# Designing a minibinder against a bacterial nuclear transport factor 2 family protein

The binder covers a surface of strands, loops and a stretch of helix, where hydrophobic side chains lie among acidic and other polar ones. The target is a bacterial protein of the nuclear transport factor 2 family, and the sequence shown may be a single domain of it.

Target sequence: MKTTFTAKSVALITLFVFGCTHSTSITESEVIKAINNFFSALDVEKFDRNRVADLVTNDFRIYEMENDFTLEQFFEYVDSQSQGLSATSWELSNYTVSIDEHSAHVHYSNKGEFVMTDDKGNEKTLHIEWLESAYFVQENGVLKLKFLHSDDITKENSTDSE

Starting minibinder: EFEFLLRRLFRREGYRVTIYEDGKYIIFRIEYRRKTPALSDDDKEFLEFFANLKKQRRPGAEVVIEFVEVEDE

In silico complex, binder last:
Amino acid sequence: MKTTFTAKSVALITLFVFGCTHSTSITESEVIKAINNFFSALDVEKFDRNRVADLVTNDFRIYEMENDFTLEQFFEYVDSQSQGLSATSWELSNYTVSIDEHSAHVHYSNKGEFVMTDDKGNEKTLHIEWLESAYFVQENGVLKLKFLHSDDITKENSTDSE
Amino acid sequence: EFEFLLRRLFRREGYRVTIYEDGKYIIFRIEYRRKTPALSDDDKEFLEFFANLKKQRRPGAEVVIEFVEVEDE
């Protein structure tokens, strides 16, 4: 008698598990949110290495200009270059998302704004633009950034090419 | 400091920037090709901002900016 009721309870739990797996499909909005969260976590005013590390895989790589960084190498580089930055922001646009069962890719335009302050308090605002490509894998139902590649937009590569 | 941003911004415009020290001199070596468009006024102001920052952080230093034409591929 107890065994029969336990078997029915197990079947009910099984139905909940199937419902949860149905809801774990990757969506375009989740991918776009994930890449925006990565850049938000890099904001100089809110930067936290642990918050960034939670968004990426253990084997994360970023290719940027002539560099191939692990996450830790990227943090060391950012620390060495960030003295005097008072504000940062990134505006991503023109997303193209490709979704597979357990992974996703997105490429997009990125406009960065960087406010620099010198030792005398003078400010200069910089605008840098990239074309970027990001690869995500799903780990335990959570999208993690595995690879990010950034290319600078040049005048020959933008819209003036003939 | 900020060398990454300078290098990235100028590379977008077709300029390769190297910054190094030689005695009291801080050298901004800026390589370009014959067909590279001229820097905008905003880019020149940015370069001057960086040059002034380097001088602020090393009193007594002299900043030298060298524009060097390099060979096409």
């Amino acid at each position: 008698m107890k065994t029969t009721f336990t078997a029915k309870s197990v079947a009910l739990i099984t139905l909940f598990v199937f419902g949860c797996t149905h809801s774990t499909s990757i969506t375009e909005s989740e991918v776009i949110k994930a890449i925006n969260n990565f850049f938000s976590a890099l904001d100089v005013e809110k930067f936290d290495r642990n918050r960034v590390a939670d968004l990426v895989t253990n084997d994360f790589r970023i290719y940027e200009m002539e560099n191939d960084f692990t996450l830790e190498q990227f943090f060391e580089y950012v620390d060495s270059q960030s003295q005097g930055l008072s504000a940062t922001s990134w505006e991503l646009s023109n997303y193209t998302v490709s979704i597979d069962e357990h992974s996703a890719h997105v490429h997009y335009s990125n406009k960065g704004e960087f406010v620099m302050t010198d030792d005398k308090g003078n400010e200069k605002t910089l605008h840098i633009e990239w074309l970027e490509s990001a690869y995500f894998v799903q780990e335990n139902g959570v999208l993690k950034l595995k690879f990010l590649h950034s290319d600078d937009i040049t005048k020959e590569n933008s819209t003036d090419s003939e | 400091e900020f060398e990454f941003l300078l290098r990235r911004l100028f590379r977008r415009e077709g300029y390769r920037v190297t910054i190094y020290e030689d005695g009291k001199y801080i050298i901004f070596r800026i390589e370009y090709r014959r067909k590279t468009p001229a820097l905008s006024d905003d880019d020149k102001e940015f370069l001057e901002f960086f040059a002034n920052l380097k001088k602020q952080r090393r009193p007594g230093a002299e900043v030298v900016i060298e524009f060097v034409e390099v060979e096409d591929e």

At the outset, the binder's first helix lies against the target's Met65, Tyr77, Gln81, Ile128 and Trp130, near the acidic Glu64, Glu66 and Asp152. Its second helix covers the target's Met116 and Leu126 and reaches Asp118, Asp119 and Lys124.

All structures and effects described here come from computation, with none measured by experiment. Each step makes substitutions in the running best design and is compared with it.

## 1. Phe2 to Pro and Arg7 to Lys

Changing the binder's Phe2 to Pro and Arg7 to Lys gives a design that outperforms the start in silico. In the N-terminal loop, Phe2 spreads over the target's Gln83, Gly84, Leu85 and Met116, whereas proline keeps only the hydrophobic Leu85 and Met116. Arg7, in the first helix, grazes the target's Met65, and lysine has no lasting contact. Proline may help by stiffening the loop, though the substitutions are not tested separately. Both are carried forward.

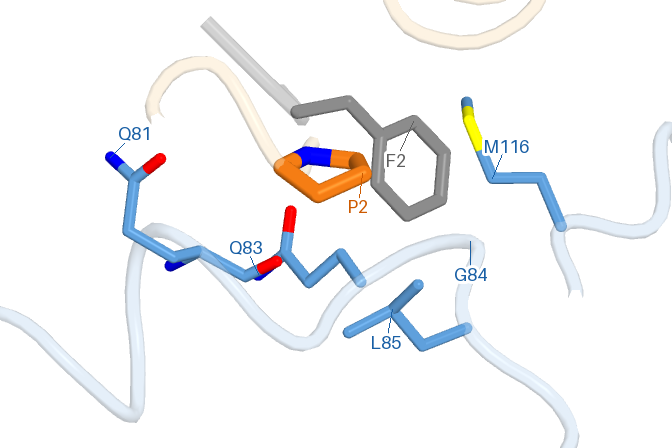
Phe2 to Pro near the target's Gln83, Leu85 and Met116, with the old side chain gray, the new one orange and target residues blue. Each close-up shows one of several predicted models, with close polar atoms joined by dashes; the discussion ignores those that don't recur across predictions.

## 2. Pro2 to Leu

With Pro2 changed to Leu, the binder ranks lower. Leucine still meets the target's Leu85 and Met116 and adds Gly84, while the binder's Phe50 loses Met116. Proline's restricted backbone may be worth more than the extra reach, and Pro2 stays.

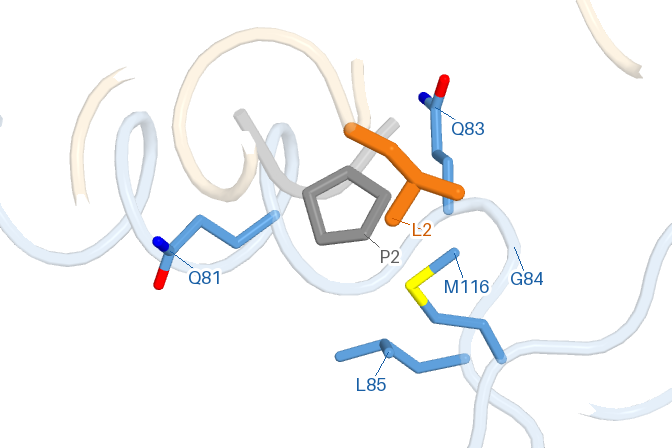
Pro2 to Leu beside the target's Gly84, Leu85 and Met116.

## 3. Leu53 to His and Gln56 to Ala

Leu53 to His and Gln56 to Ala, both in the binder's second helix, leave the ranking about level. Histidine keeps leucine's contact with the target's Asp118 and adds Met116. Alanine gives up glutamine's hydrogen bond to the backbone of the target's Asp119 and hardly reaches that residue. Either these contacts matter little or the changes offset each other. Neither is kept.

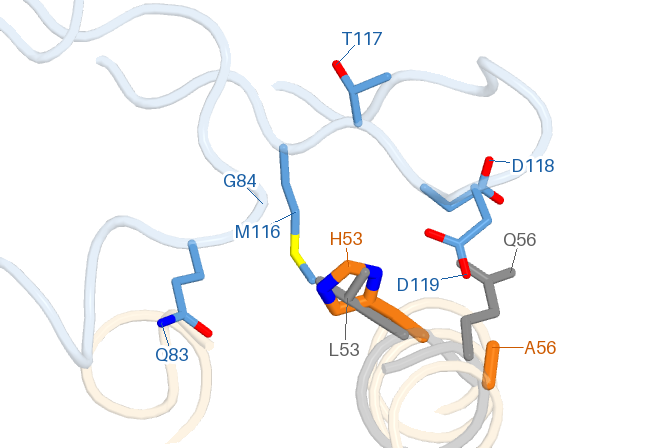
Leu53 to His and Gln56 to Ala near the target's Met116, Asp118 and Asp119.

## 4. Phe4 to His and Arg11 to Val

The pair Phe4 to His and Arg11 to Val, in the binder's first helix, underperforms in silico. Phe4 rests against the target's Gln81 and Phe114, and its backbone hydrogen bonds to Gln81. The smaller, more polar histidine retains only the packing with Gln81. Valine loses arginine's contact with the target's Met65 and its salt bridge to Glu66. Either loss could be responsible, and the pair is dropped.

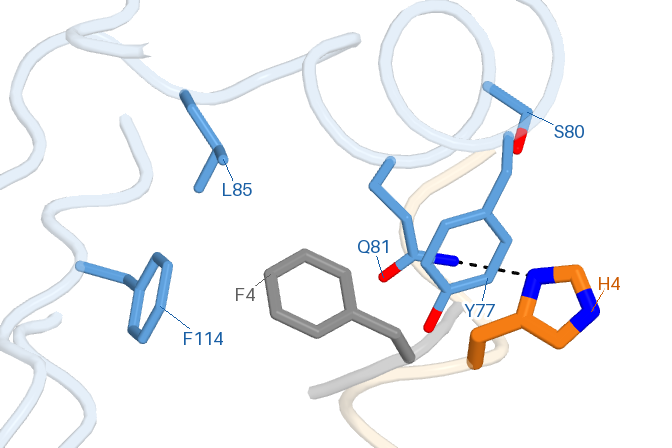
Phe4 to His among the target's Tyr77, Gln81 and Phe114.

## 5. Arg8 to Ala

Trimming the binder's Arg8 to Ala makes the design rank higher. This first-helix arginine forms salt bridges with the target's Glu64 and Asp152 and lies against Met65 and Ile128. Alanine keeps just the hydrophobic contacts, and the binder's Phe4 now reaches the target's Trp130.

Salt bridges do not always repay the cost of stripping water from charged groups. A small, helix-favoring residue plausibly lets this helix settle better against the target. Ala8 joins the running best.

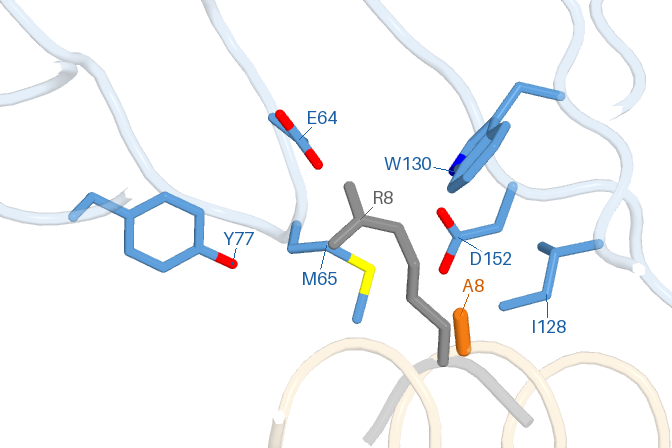
Arg8 to Ala beside the target's Glu64, Met65, Ile128, Trp130 and Asp152.

## 6. Asp22 to Glu

Asp22 to Glu makes no appreciable difference to the ranking. The position is in the binder's first strand, and neither acid has a persistent contact with the target. The running best keeps Asp22.

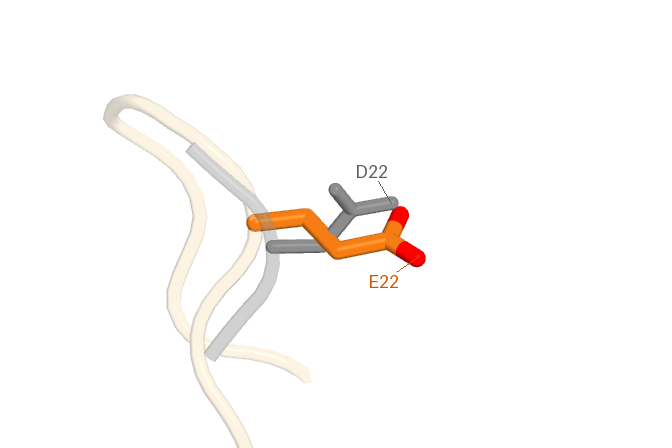
Asp22 to Glu, with no target residue near enough to be drawn.

## 7. Glu3 to Met and Arg11 to Gln

A binder carrying Glu3 to Met and Arg11 to Gln ranks far lower. At the start of the first helix, position 3 loses its backbone hydrogen bond to the target's Gln81. Neutral glutamine cannot replace Arg11's salt bridges to the target's Glu66 and Asp152, and only brushes Met65 and Glu66. The binder's Glu1 also loses its backbone bond to the target's Gln83. The cost cannot be divided between the substitutions, and both are discarded.

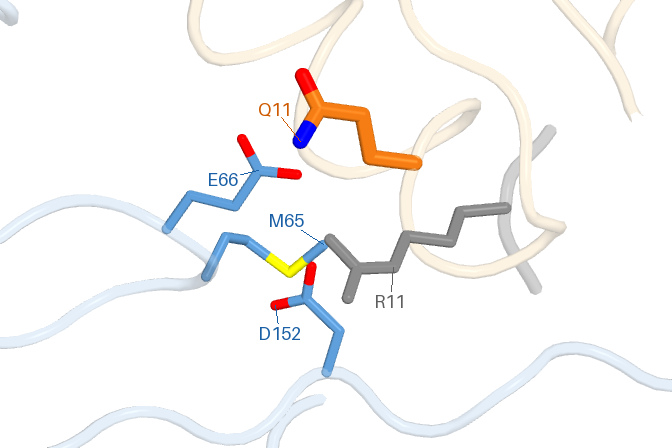
Arg11 to Gln near the target's Met65, Glu66 and Asp152.

## 8. Glu3 to Lys and Lys35 to Glu

Two charge reversals in the binder, Glu3 to Lys and Lys35 to Glu, underperform by a wide margin in silico. The contacts do not explain this: Lys3 keeps the backbone bond to the target's Gln81, and loop position 35 has no stable target contact in either form. Glutamate often stabilizes the start of a helix, which could account for both results at position 3, but neither step isolates it. The running best is unchanged.

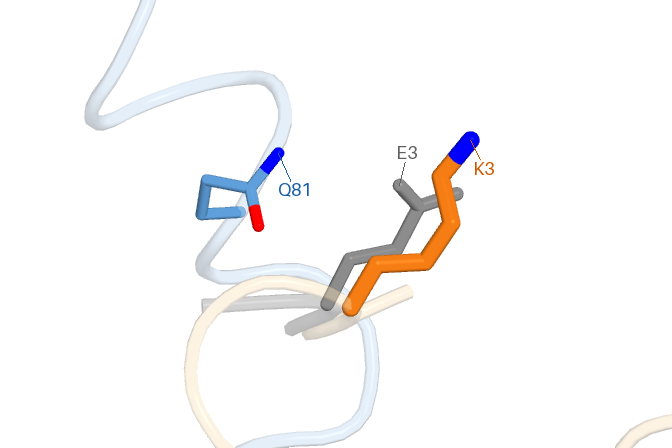
Glu3 to Lys next to the target's Gln81.

## 9. Pro2 to Trp

Replacing the binder's Pro2 with Trp ranks far lower. Tryptophan hydrogen bonds to the backbone of the target's Gln83 and covers Gly84, Met116 and Thr117, but leaves Leu85. The binder's Glu1 loses its bond to Gln83, and its Phe4 trades the target's Phe114 and Trp130 for Glu64, Met65 and Tyr77. The bulky ring appears to displace the whole N-terminal segment, so proline remains.

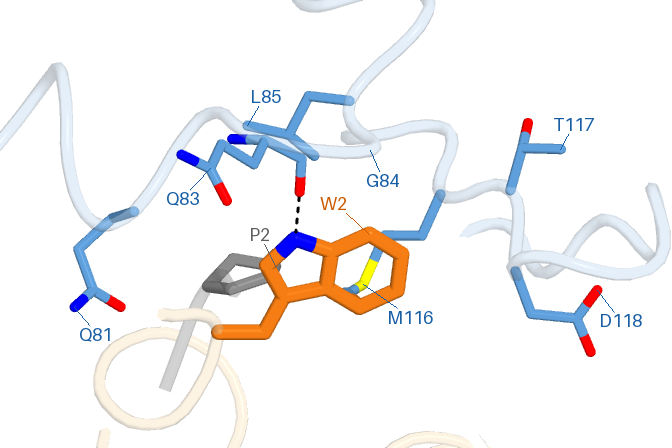
Pro2 to Trp among the target's Gln83, Gly84, Leu85, Met116 and Thr117.

## 10. Phe4 to Leu

On its own, Phe4 to Leu underperforms in silico. Leucine touches the target's Tyr77, giving up the packing with Gln81, Phe114 and Trp130 as well as the backbone bond to Gln81. The binder's Leu5 also loses the target's Met116. Hydrophobicity alone seems insufficient in this aromatic site, which probably suits a flat ring. Phe4 is retained.

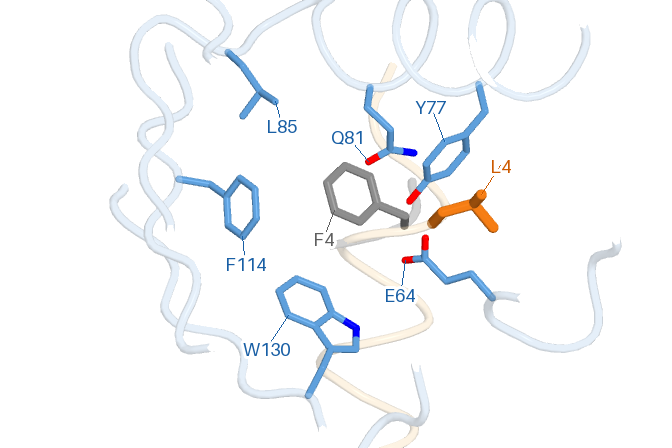
Phe4 to Leu among the target's Tyr77, Gln81, Phe114 and Trp130.

## 11. Lys35 to Tyr

The design ranks about the same after Lys35 to Tyr, and the substitution is not adopted. Neither side chain on this binder loop holds a contact with the target. Lysine is evidently dispensable here, which casts more suspicion on position 3 in step 8, although glutamate at position 35 could have its own cost.

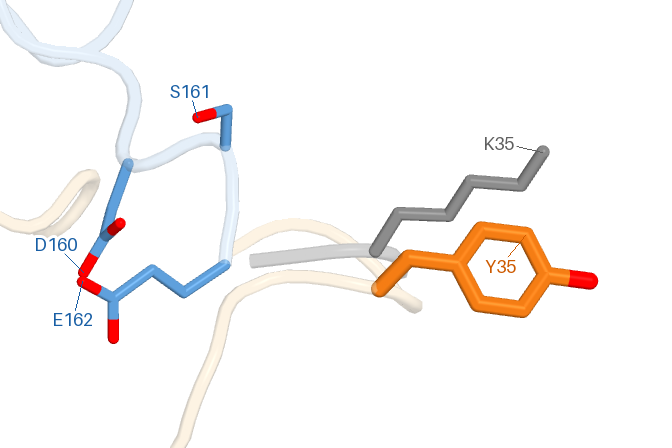
Lys35 to Tyr with the target's Asp160, Ser161 and Glu162.

## 12. Phe4 to Tyr and Arg57 to Ile

Together, Phe4 to Tyr and Arg57 to Ile rank much lower. The binder's tyrosine hydrogen bonds to the target's Glu64 and Trp130 and adds packing with Met65 and Tyr77, but loses Phe114. In the second helix, isoleucine removes Arg57's salt bridge to the target's Asp119, and the binder's Gln56 loses its hydrogen bond to Asp118. A repositioned ring, the missing charge or both may outweigh the new bonds. Neither substitution goes forward.

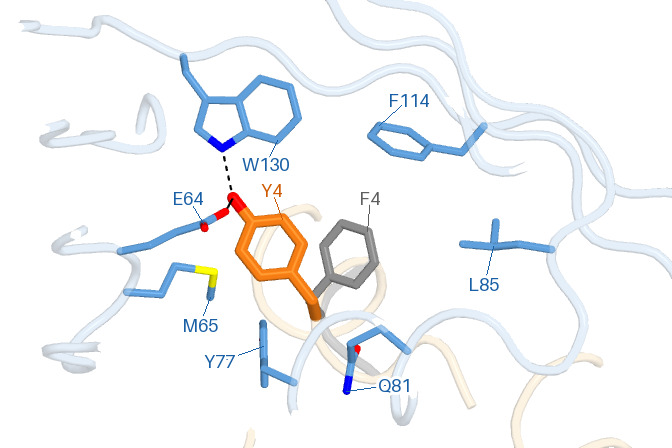
Phe4 to Tyr among the target's Glu64, Tyr77, Phe114 and Trp130.

## 13. Phe49 to Ser and Phe50 to Asn

With Phe49 to Ser and Phe50 to Asn in its second helix, the binder underperforms heavily in silico. Phe49 spans the target's Met116, Asp118, Asn122, Glu123 and Lys124, and Phe50 also rests on Met116. Serine instead hydrogen bonds to the target's Asp119, while asparagine has no lasting contact. Small polar residues probably cannot replace this hydrophobic cover, and they may weaken the helix too. Their separate effects are unknown, and both phenylalanines stay.

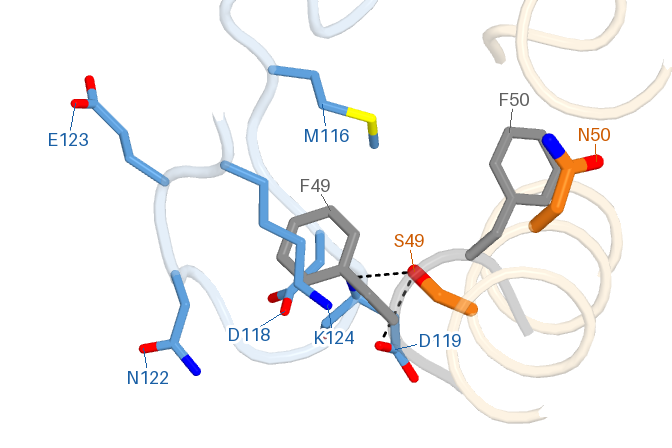
Phe49 to Ser and Phe50 to Asn near the target's Met116, Asp118, Asp119 and Lys124.

## 14. Phe4 to Met and Arg11 to Lys

Phe4 to Met combined with Arg11 to Lys ranks lower and is set aside. The binder's methionine keeps the target's Gln81 but exchanges Phe114 and Trp130 for Met65 and Tyr77. Lysine preserves the salt bridges to the target's Glu66 and Asp152. Given step 10, the missing ring is the likelier cause, though it is not isolated here.

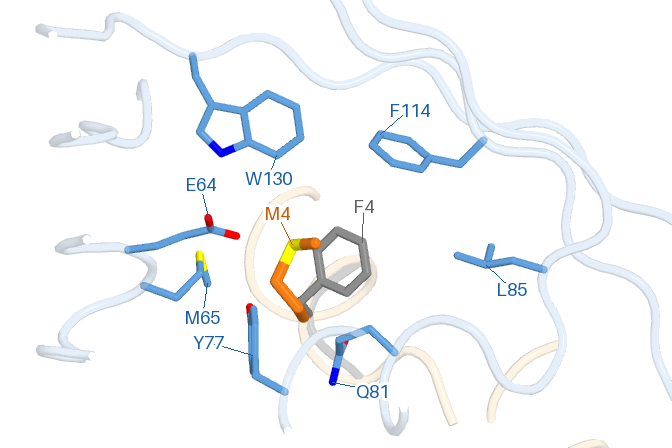
Phe4 to Met among the target's Met65, Tyr77, Phe114 and Trp130.

## 15. Glu13 to Lys

Reversing the binder's charge with Glu13 to Lys outperforms the running best in silico. Glutamate, late in the first helix, forms a salt bridge with the target's Lys155, while lysine has no persistent partner. Nearby, the binder's Arg12 takes over from Leu9 against the target's Ile128. These contacts do not clearly explain the gain, though added positive charge may suit the acidic surroundings at longer range. Lys13 is carried forward.

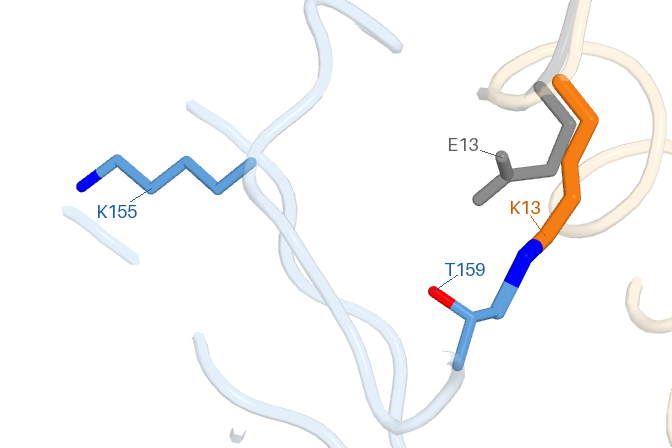
Glu13 to Lys near the target's Lys155 and Thr159.

## 16. Gln56 to Asp

Gln56 to Asp ranks roughly level with the running best. The shorter aspartate loses the binder's hydrogen bonds to the target's Asp118 and the backbone of Asp119, and only skims Asp119. As in step 3, the bonds from this position seem to contribute little. Glutamine stays.

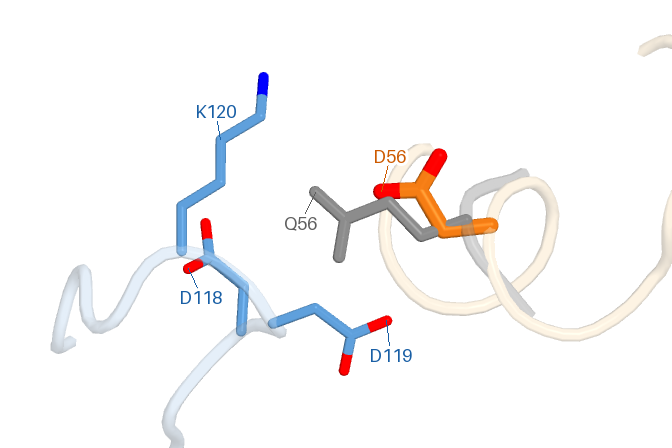
Gln56 to Asp beside the target's Asp118, Asp119 and Lys120.

## 17. Phe4 to Leu with Lys13 present

Made in the binder that now carries Lys13, Phe4 to Leu ranks far lower. This time the backbone bond to the target's Gln81 survives, but leucine again contacts Tyr77 in place of Phe114 and Trp130. The binder's Leu5, Ala8 and Arg12 lose the target's Met116, Met65 and Ile128, respectively. The phenyl ring appears to seat the whole helix, and it is kept.

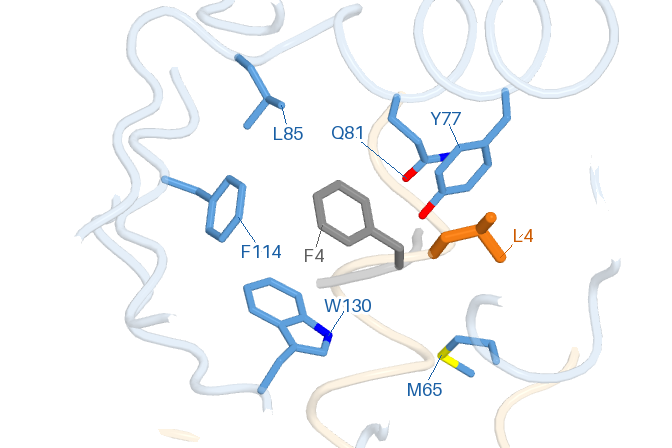
Phe4 to Leu near the target's Met65, Tyr77, Phe114 and Trp130.

## 18. Glu1 to Asn

At the binder's N-terminus, Glu1 to Asn underperforms in silico. Both residues make backbone hydrogen bonds with the target's Ser80 and Gln83, so the contacts offer no explanation. The running best retains glutamate.

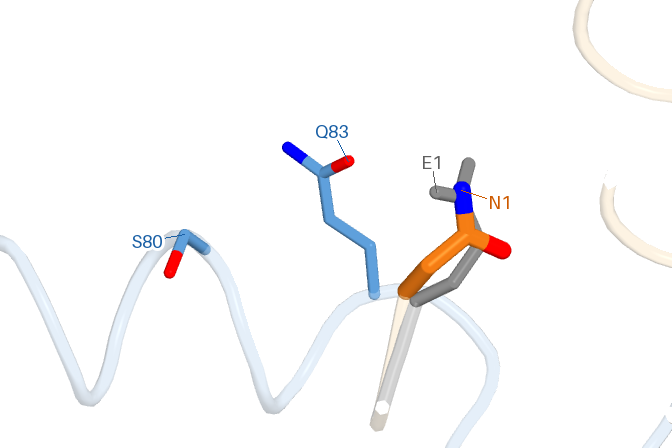
Glu1 to Asn beside the target's Ser80 and Gln83.

## 19. Glu45 to Asp and Gln56 to Glu

Glu45 to Asp and Gln56 to Glu, in the binder's second helix, leave the ranking essentially unchanged. The shorter Asp45 loses the salt bridge to the target's Lys124. Glu56 keeps the bond to the backbone of the target's Asp119 but brings negative charge close to Asp118 and Asp119. Water may screen these charges enough to make both changes tolerable. Neither is adopted.

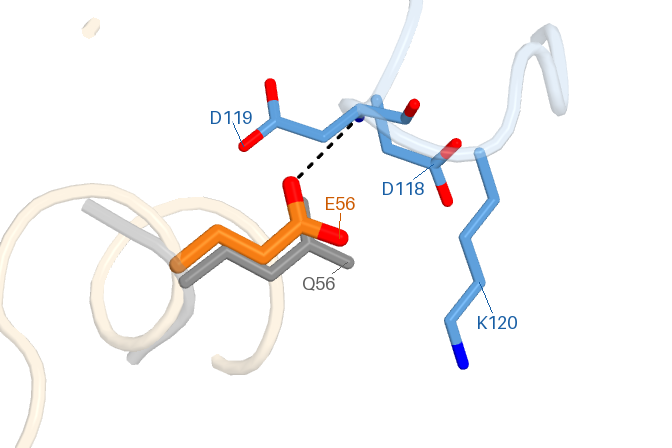
Gln56 to Glu beside the target's Asp118, Asp119 and Lys120.

## The resulting design

The best design overall is that of step 15, carrying Phe2 to Pro, Arg7 to Lys, Arg8 to Ala and Glu13 to Lys. It ranks far higher than the start, and its interface is predicted with confidence.

Final sequence: EPEFLLKALFRRKGYRVTIYEDGKYIIFRIEYRRKTPALSDDDKEFLEFFANLKKQRRPGAEVVIEFVEVEDE

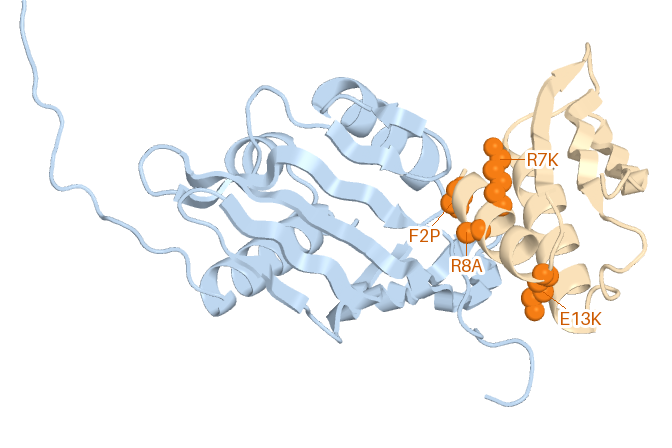
The final complex, with the target pale blue, the binder pale orange and side chains that differ from the start as orange spheres.

## What this target wants from a binder

The predictions favor a hydrophobic center built around the binder's Phe4, set against the target's Gln81, Phe114 and Trp130. Every replacement tried loses Phe114, although only leucine is tested alone. Nearby, they favor compact proline at position 2 over leucine or tryptophan, and alanine at position 8 over arginine, facing the target's Met65 and Ile128. The binder's Leu5, Phe46, Phe49 and Phe50 cover the target's Met116 in the model, and making the last two small and polar together is strongly disfavored.

Around this center, the modelled interface pairs binder arginines with target acids: Arg11 and Arg16 with Glu66, Arg12 with Asp152, and Arg57 with Asp119. Designs without the charge at position 11 or 57 rank lower, always alongside another substitution. The predictions also favor lysine at position 13 and keeping Glu1 and, less certainly, Glu3. Binder positions 22, 45, 53 and 56 tolerate the changes tried, as does position 35 with tyrosine.

What the predictions disfavor is gaining polar contacts at the expense of hydrophobic packing. Both substitutions that raise the ranking on their own give up salt bridges, while the variants with new hydrogen bonds from position 2, 4 or 49 rank far lower.